# Reading a minibinder interface on the thioesterase YigI

The surface this binder covers runs from the target's N-terminal loop and the strand after it, across a helix with exposed nonpolar side chains, to the loop beyond. The target is the medium/long-chain acyl-CoA thioesterase YigI from a Dehalococcoidia bacterium, and the 63-residue minibinder meets it mainly with four strands.

Target sequence: MQTLGAELGSVEPGAVEIKMPYRADLTQQHGFIHGGIVTSILDSACGYAAFSLSSAGTAISTVEYKVNFVSNAKGERLLARGEVVRPGGTVTVCKGDVISYDGGEEKLIATMLMTMMFLPNRPDLVD

Starting binder: GKTTRETPAKALDSDEEYRLVSESEVDEDGNPVNTLTKYPYTEDDPDSKEPVNVMQTTFRAAQ

The two are predicted to dock like this:
């Protein structure tokens, strides 16, 4: 019935968090959350962070990103934080991190560097 | 189930000010829907309901 609890957390100009509870049905072998899901909340957090600084009528398109998985995704919940590192008129760079929380312990799961392009006056390209 | 938050913001390349309104909810099929909406802010119209941009994501279970 309930499929997912991922939701926006803190939203500040240039910095957005996404919260996600641990879900056993999202795990792969050994009870760890699938890396594609971790990447998805990173991508969204960075996208929202860049969006928070965009001008009216501006679409955002991902140019590239790299993700490094540094620990297995396990814990009571995950927090993805996306933050604009290099604001620019056309090209914006964001950094993202996913932290797991388990019994009060924080653990870095993954980190991402993402490059995005602002496309002004193209609302037809906003997805 | 709908969670709503609001934060002031400014655009990178202009002096335009916005209200960032974030919303989280679950659709009829049980999928989470997250929305971030930008509303314009001016002293003459600080509560505009006409959005200037919207970003929405639907996170689907991979399994």
């Amino acid at each position: 019935m309930q499929t997912l609890g991922a939701e926006l957390g803190s939203v500040e100009p240039g910095a957005v968090e996404i919260k996600m509870p641990y879900r056993a049905d999202l795990t792969q072998q050994h009870g760890f959350i699938h890396g594609g899901i971790v990447t998805s909340i990173l991508d969204s957090a960075c996208g929202y962070a860049a969006f928070s600084l965009s001008s009216a009528g501006t679409a955002i398109s991902t140019v590239e990103y790299k993700v490094n998985f540094v620990s297995n995704a396990k814990g009571e919940r995950l927090l993805a934080r996306g933050e604009v590192v290099r604001p620019g008129g056309t090209v914006t760079v964001c950094k993202g991190d996913v932290i797991s929380y388990d019994g009060g312990e924080e653990k870095l799961i993954a980190t991402m560097l993402m490059t995005m392009m602002f496309l002004p006056n193209r609302p037809d390209l906003v997805d | 189930g709908k969670t709503t938050r609001e934060t002031p913001a400014k655009a990178l390349d202009s002096d335009e000010e916005y209200r960032l309104v974030s919303e989280s909810e679950v659709d009829e099929d049980g999928n989470p829907v997250n929305t971030l909406t930008k509303y314009p802010y001016t002293e003459d119209d600080p509560d505009s309901k006409e959005p200037v941009n919207v970003m929405q994501t639907t996170f689907r279970a991979a399994q």

Every structure and outcome here reflects how a prediction model sees the interface, not a laboratory measurement. Each trial makes swaps in the binder and is compared with the parent, the best design so far.

1. Problem: What does T3R+L12D do, in the first strand and the loop after it? Solution: It is predicted to weaken binding, so the parent stays. The binder's Thr3 only grazes target Glu7, while its Leu12 rests against target Leu53 and Pro87. The variant cannot be placed reliably. A charge beside that nonpolar patch may be costly, but neither swap is tested alone.

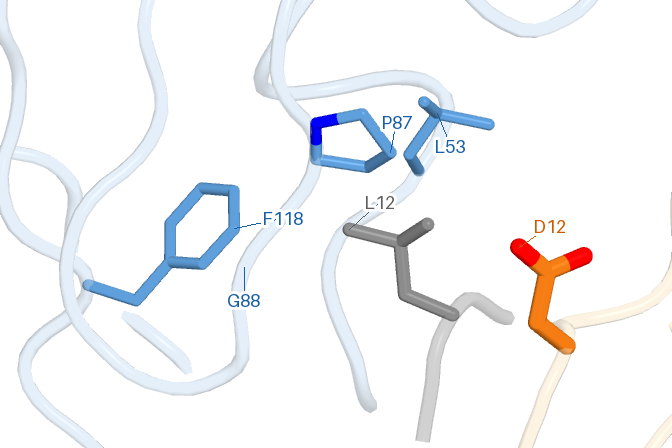
L12D laid onto the parent's pose near Leu53 and Pro87, with the old side chain gray, the new one orange and target residues blue. Throughout, dashed lines are the polar contacts of just the one model drawn; the discussion ignores those that don't recur across predictions.

2. Problem: How does L12A fare in that loop? Solution: Computed binding holds level, and the parent stays. Alanine keeps the backbone hydrogen bond with target Leu53 and still touches Leu53 and Pro87, so leucine's bulk seems dispensable.

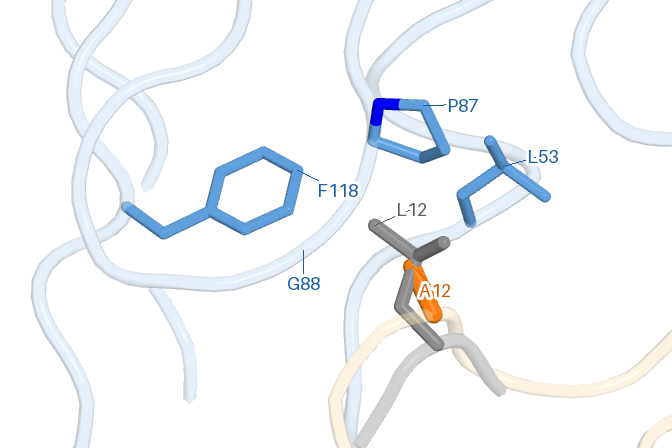
L12A beside target Leu53 and Pro87.

3. Problem: What follows from N34L, in the third strand? Solution: A predicted gain, and a new parent. Asparagine hydrogen-bonds to the backbone of target Ala6 and Leu8. Leucine gives up those bonds but nestles among target Ala6, Glu7, Leu8, Ile18 and Tyr48, keeping its backbone bond to Tyr48. Filling this largely nonpolar hollow probably outweighs the lost polar contacts.

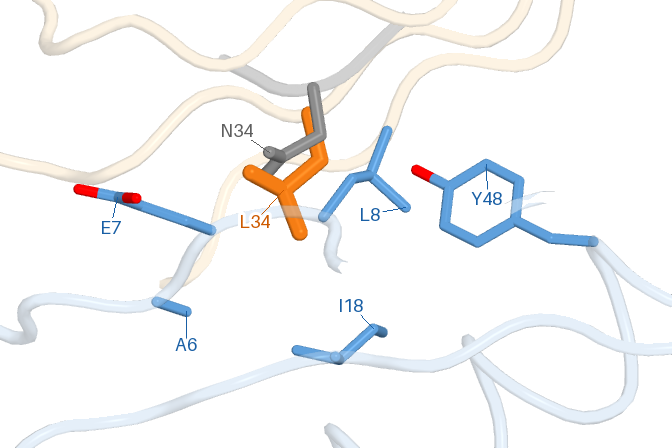
N34L among target Ala6, Glu7, Leu8, Ile18 and Tyr48.

4. Problem: What about L34A at the same site? Solution: Computed binding goes down, so leucine stays. Alanine reaches target Leu8 and Tyr48 but loses Ala6, Glu7 and Ile18. The binder's Phe59 picks up Ala6 and Ile18, apparently without making up for the smaller side chain.

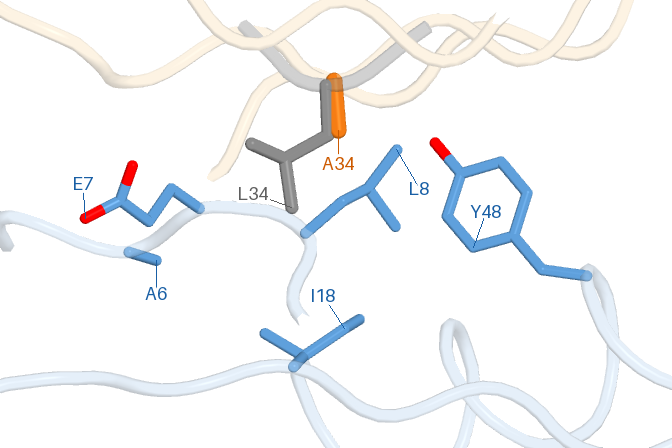
L34A with target Ala6, Leu8, Ile18 and Tyr48.

5. Problem: How does P32S, earlier in the third strand, compare? Solution: It is predicted to strengthen binding and is carried forward. Proline lies against target Leu4, Gly5 and Ala6. Serine still touches Ala6 and hydrogen-bonds to the backbone of Gly5 and Ala6. Unlike proline, it can donate hydrogen bonds, which likely suits this exposed stretch of backbone.

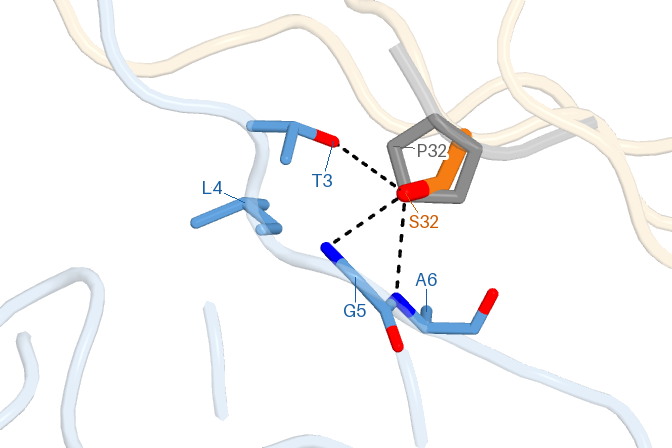
P32S alongside target Thr3, Leu4, Gly5 and Ala6.

6. Problem: What does T35Y do on the same strand? Solution: It is predicted to be harmless but no help, and is dropped. Both residues only brush target Leu8 and Tyr48. Neighboring side chains on a strand point opposite ways, so this one probably faces away from the hollow.

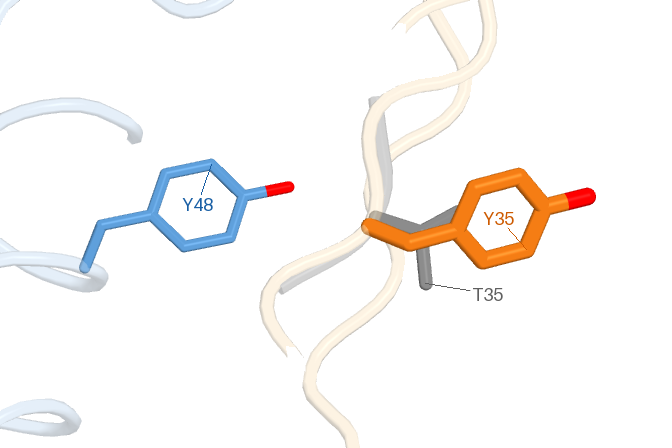
T35Y near target Tyr48.

7. Problem: How does the loop take L12I? Solution: Predicted binding is about the same, leaving the parent in place. Isoleucine keeps leucine's contacts with target Leu53, Pro87 and Gly88 and adds Phe118. Again, the size of a nonpolar side chain seems to matter little here.

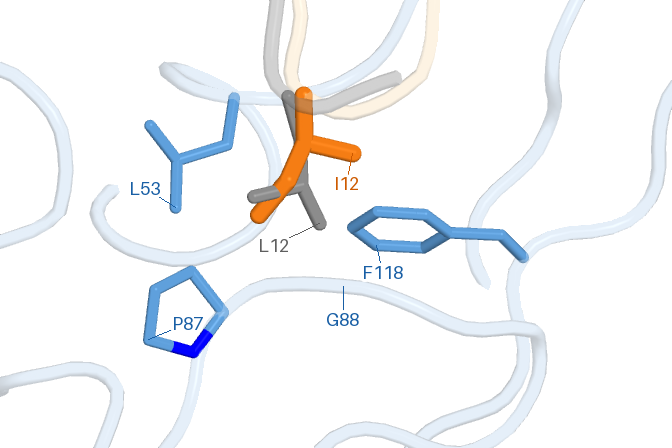
L12I with target Leu53, Pro87, Gly88 and Phe118.

8. Problem: What comes of S32I+V54E, in the third and fourth strands? Solution: The pair is computed to be unfavorable and is discarded. Isoleucine touches target Gly5 and Ala6 but loses serine's hydrogen bonds to them. The binder's position 54 stays marginal, though its new glutamate is near the like-charged target Asp127. Either change could be responsible.

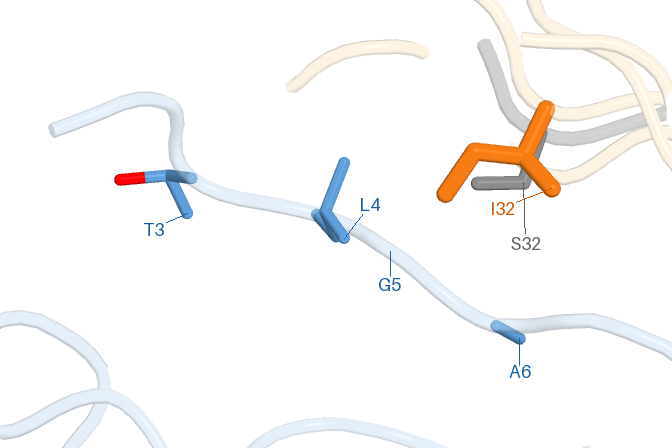
S32I beside target Gly5 and Ala6.

9. Problem: What is the effect of the loop swap D13E? Solution: Computed binding hardly moves, so aspartate stays. The longer acid trades a glancing contact with target Ser55 for equally faint ones with Gly88 and Gly89.

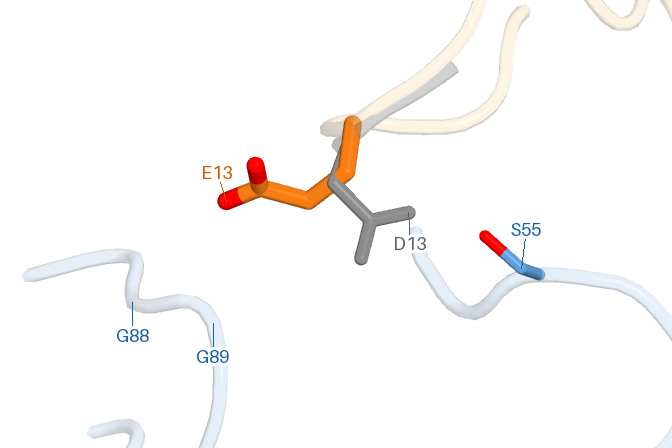
D13E with target Ser55, Gly88 and Gly89.

10. Problem: And E16D, further along the loop? Solution: The swap is predicted to be neutral and is not kept. Glutamate hydrogen-bonds to the backbone of target Ala56, while the shorter aspartate makes no lasting contact. That bond appears to be worth little.

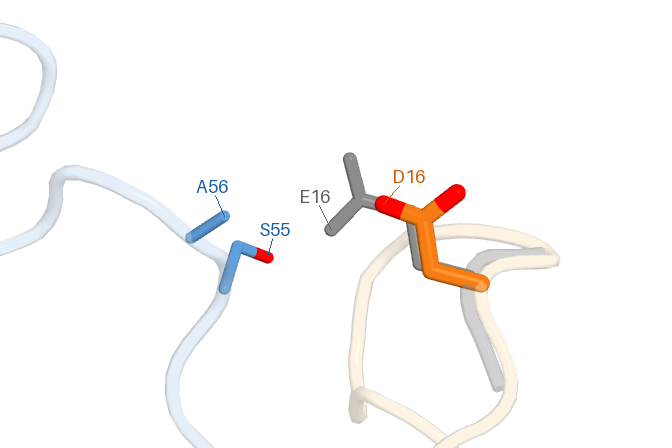
E16D near target Ser55 and Ala56.

11. Problem: What does A61R do in the binder's tail? Solution: There is no clear predicted change, and the parent stands. Alanine sits against target Met1, whereas arginine only skims Gln2 and Thr3, finding no firm partner for its charge.

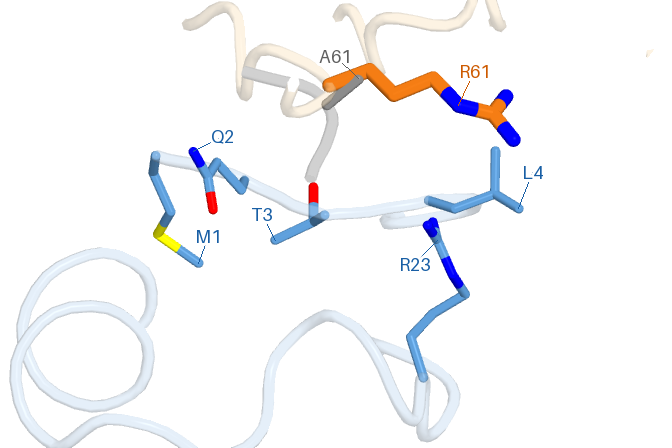
A61R near target Met1, Gln2 and Thr3.

12. Problem: How does L12A+A62M, in the loop and tail, fare? Solution: Computed binding goes up, and both swaps enter the parent. The binder's Ala12 retains its backbone bond with target Leu53 and its contact with Pro87. Its Met62 keeps the backbone bond with target Gln2 and newly reaches Leu4 and Leu26. L12A was neutral in an earlier parent, which hints at methionine's nonpolar contacts, but A62M is not tested alone.

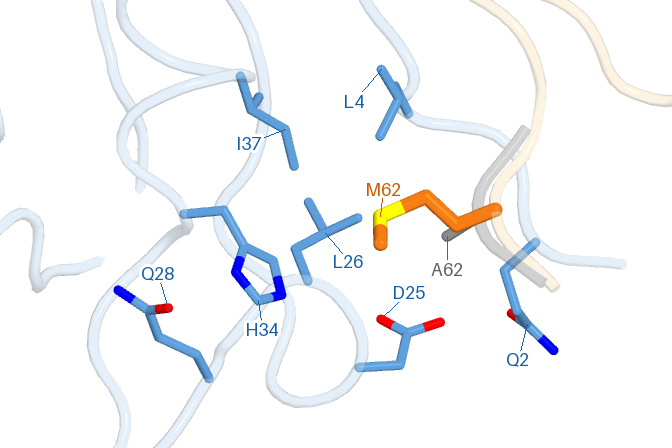
A62M with target Gln2, Leu4, Leu26 and Ile37.

13. Problem: What happens with G30I, in the third strand? Solution: A large predicted loss, and glycine stays. Its backbone hydrogen-bonds to target Thr3, whereas the variant has no dependable placement on the target. Glycine allows backbone angles and close approaches that branched isoleucine does not, so the binder's local shape may be disrupted.

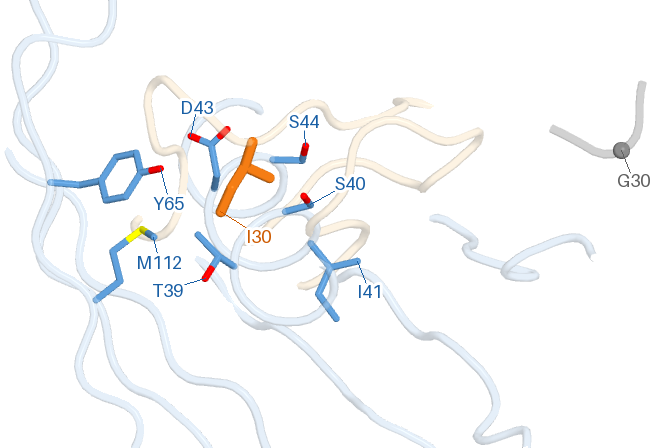
G30I laid onto the parent's pose, with target Ser40, Ile41, Asp43 and Ser44.

14. Problem: What does L34Y do in the hollow? Solution: It is predicted to be harmful, so leucine remains. Tyrosine keeps most of leucine's contacts and adds a hydrogen bond to target Ser44. However, it loses target Glu7, and the binder's Gly30 and Ser32 lose their bonds to target Thr3. The ring may be bulky enough to shift the strand.

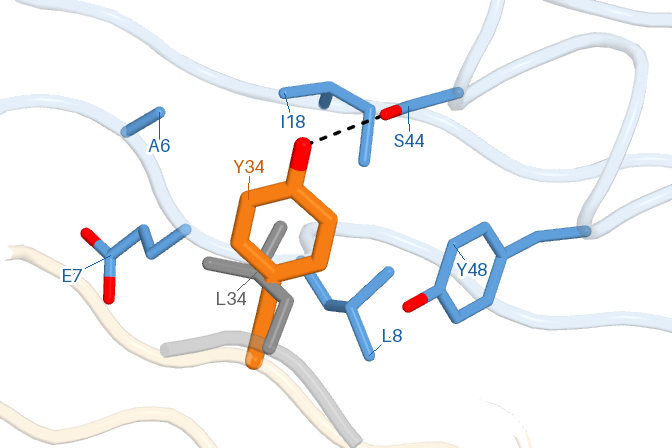
L34Y among target Leu8, Ile18, Ser44 and Tyr48.

15. Problem: What about Y18F, in the second strand? Solution: It is computed to be favorable and joins the parent. The ring stays against target Ser55, but the hydrogen bond to the backbone of target Ala56 goes, as does the one from binder Glu16. Binder Val52 now touches Ala56. A nonpolar setting may suit this spot, though the contacts do not clearly explain the gain.

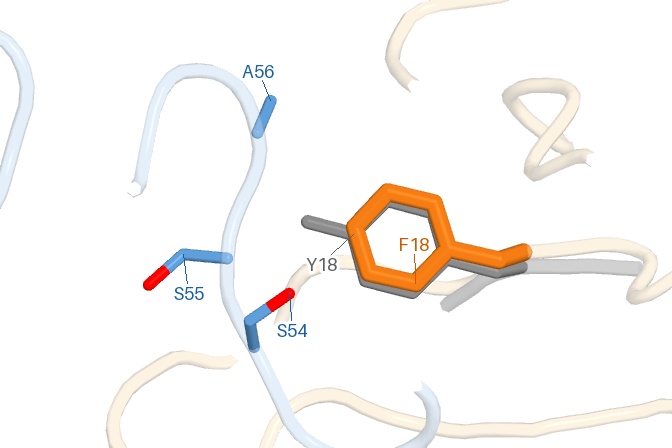
Y18F beside target Ser54, Ser55 and Ala56.

16. Problem: What does R5G+M62A do, in the first strand and tail? Solution: Computed binding is roughly unchanged, and the parent is retained. Removing the binder's Arg5 costs a hydrogen bond to the backbone of target Leu8 but ends a like-charge approach to Lys19. Binder Ala62 keeps the backbone bond with target Gln2 and loses Leu4 and Ile37. The effects may cancel or may all be small, so methionine's value remains uncertain.

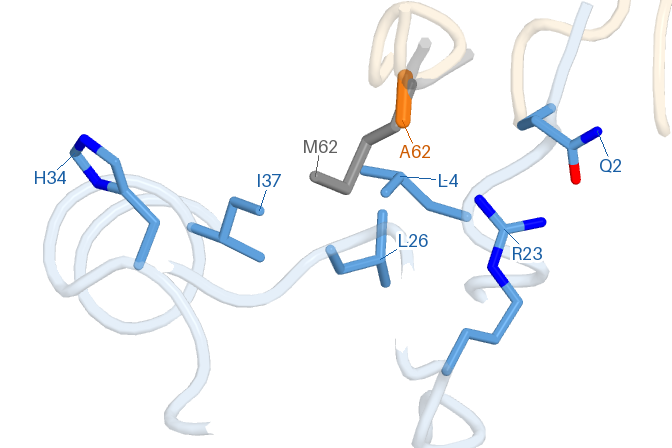
M62A with target Gln2, Leu4 and Ile37.

17. Problem: What does the loop swap S48N do? Solution: It is predicted to make little difference and is left out. Neither serine nor asparagine stays in contact with the target, so this polar exchange has little to act on.

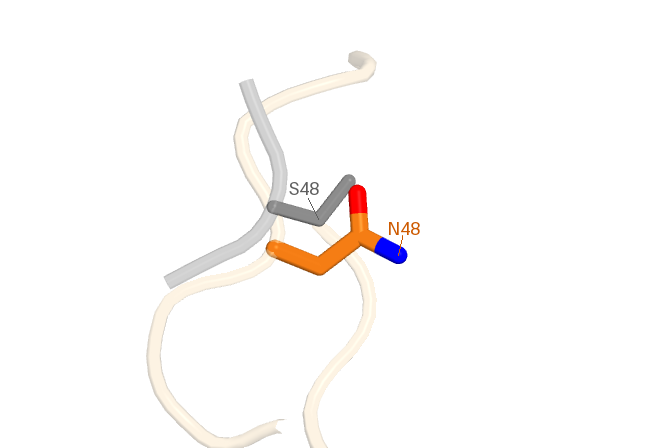
S48N, with no target residue close enough to draw.

The best design carries L12A+Y18F+P32S+L34 in place of the starting residues, together with A62M, its leucine at 34 coming from N34L. It is predicted to bind far better than the start, with a confidently modelled interface.

Final binder: GKTTRETPAKAADSDEEFRLVSESEVDEDGNSVLTLTKYPYTEDDPDSKEPVNVMQTTFRAMQ

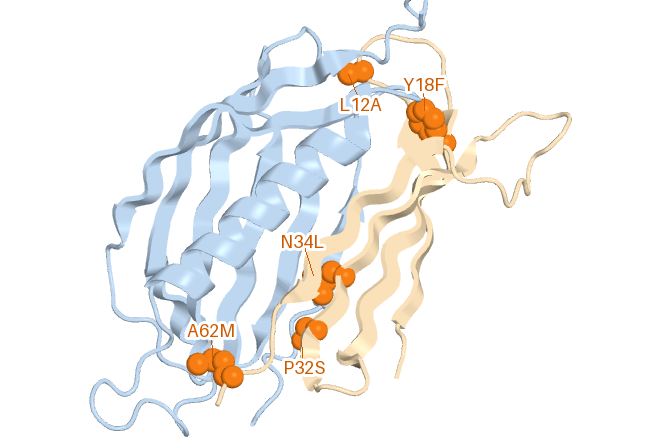
The final complex, with the target pale blue, the binder pale orange and side chains that differ from the start as orange spheres.

So what does this target want? The predictions favor a medium-sized nonpolar side chain at binder position 34, among target Ala6, Leu8, Ile18 and Tyr48: leucine outperforms asparagine, alanine and tyrosine. Along the target's N-terminal loop, they favor glycine at binder position 30 and a small hydrogen-bonding residue at 32. Phenylalanine is preferred to tyrosine at 18. Position 12 accepts nonpolar residues of several sizes, and methionine at 62 may help.

The rest of the modelled core was never varied. Binder Leu36, Lys38, Asn53, Met55 and Thr57 gather around target Tyr48 and Phe51, while binder Phe59 covers target Ser40 and Ile41.

The predictions argue most strongly against isoleucine at binder position 30, and also against shrinking or enlarging Leu34. Aspartate at 12 and isoleucine at 32 are suspect, though each was seen only in a pair. The swaps tried at the peripheral positions 13, 16, 35, 48 and 61 bring no computed benefit.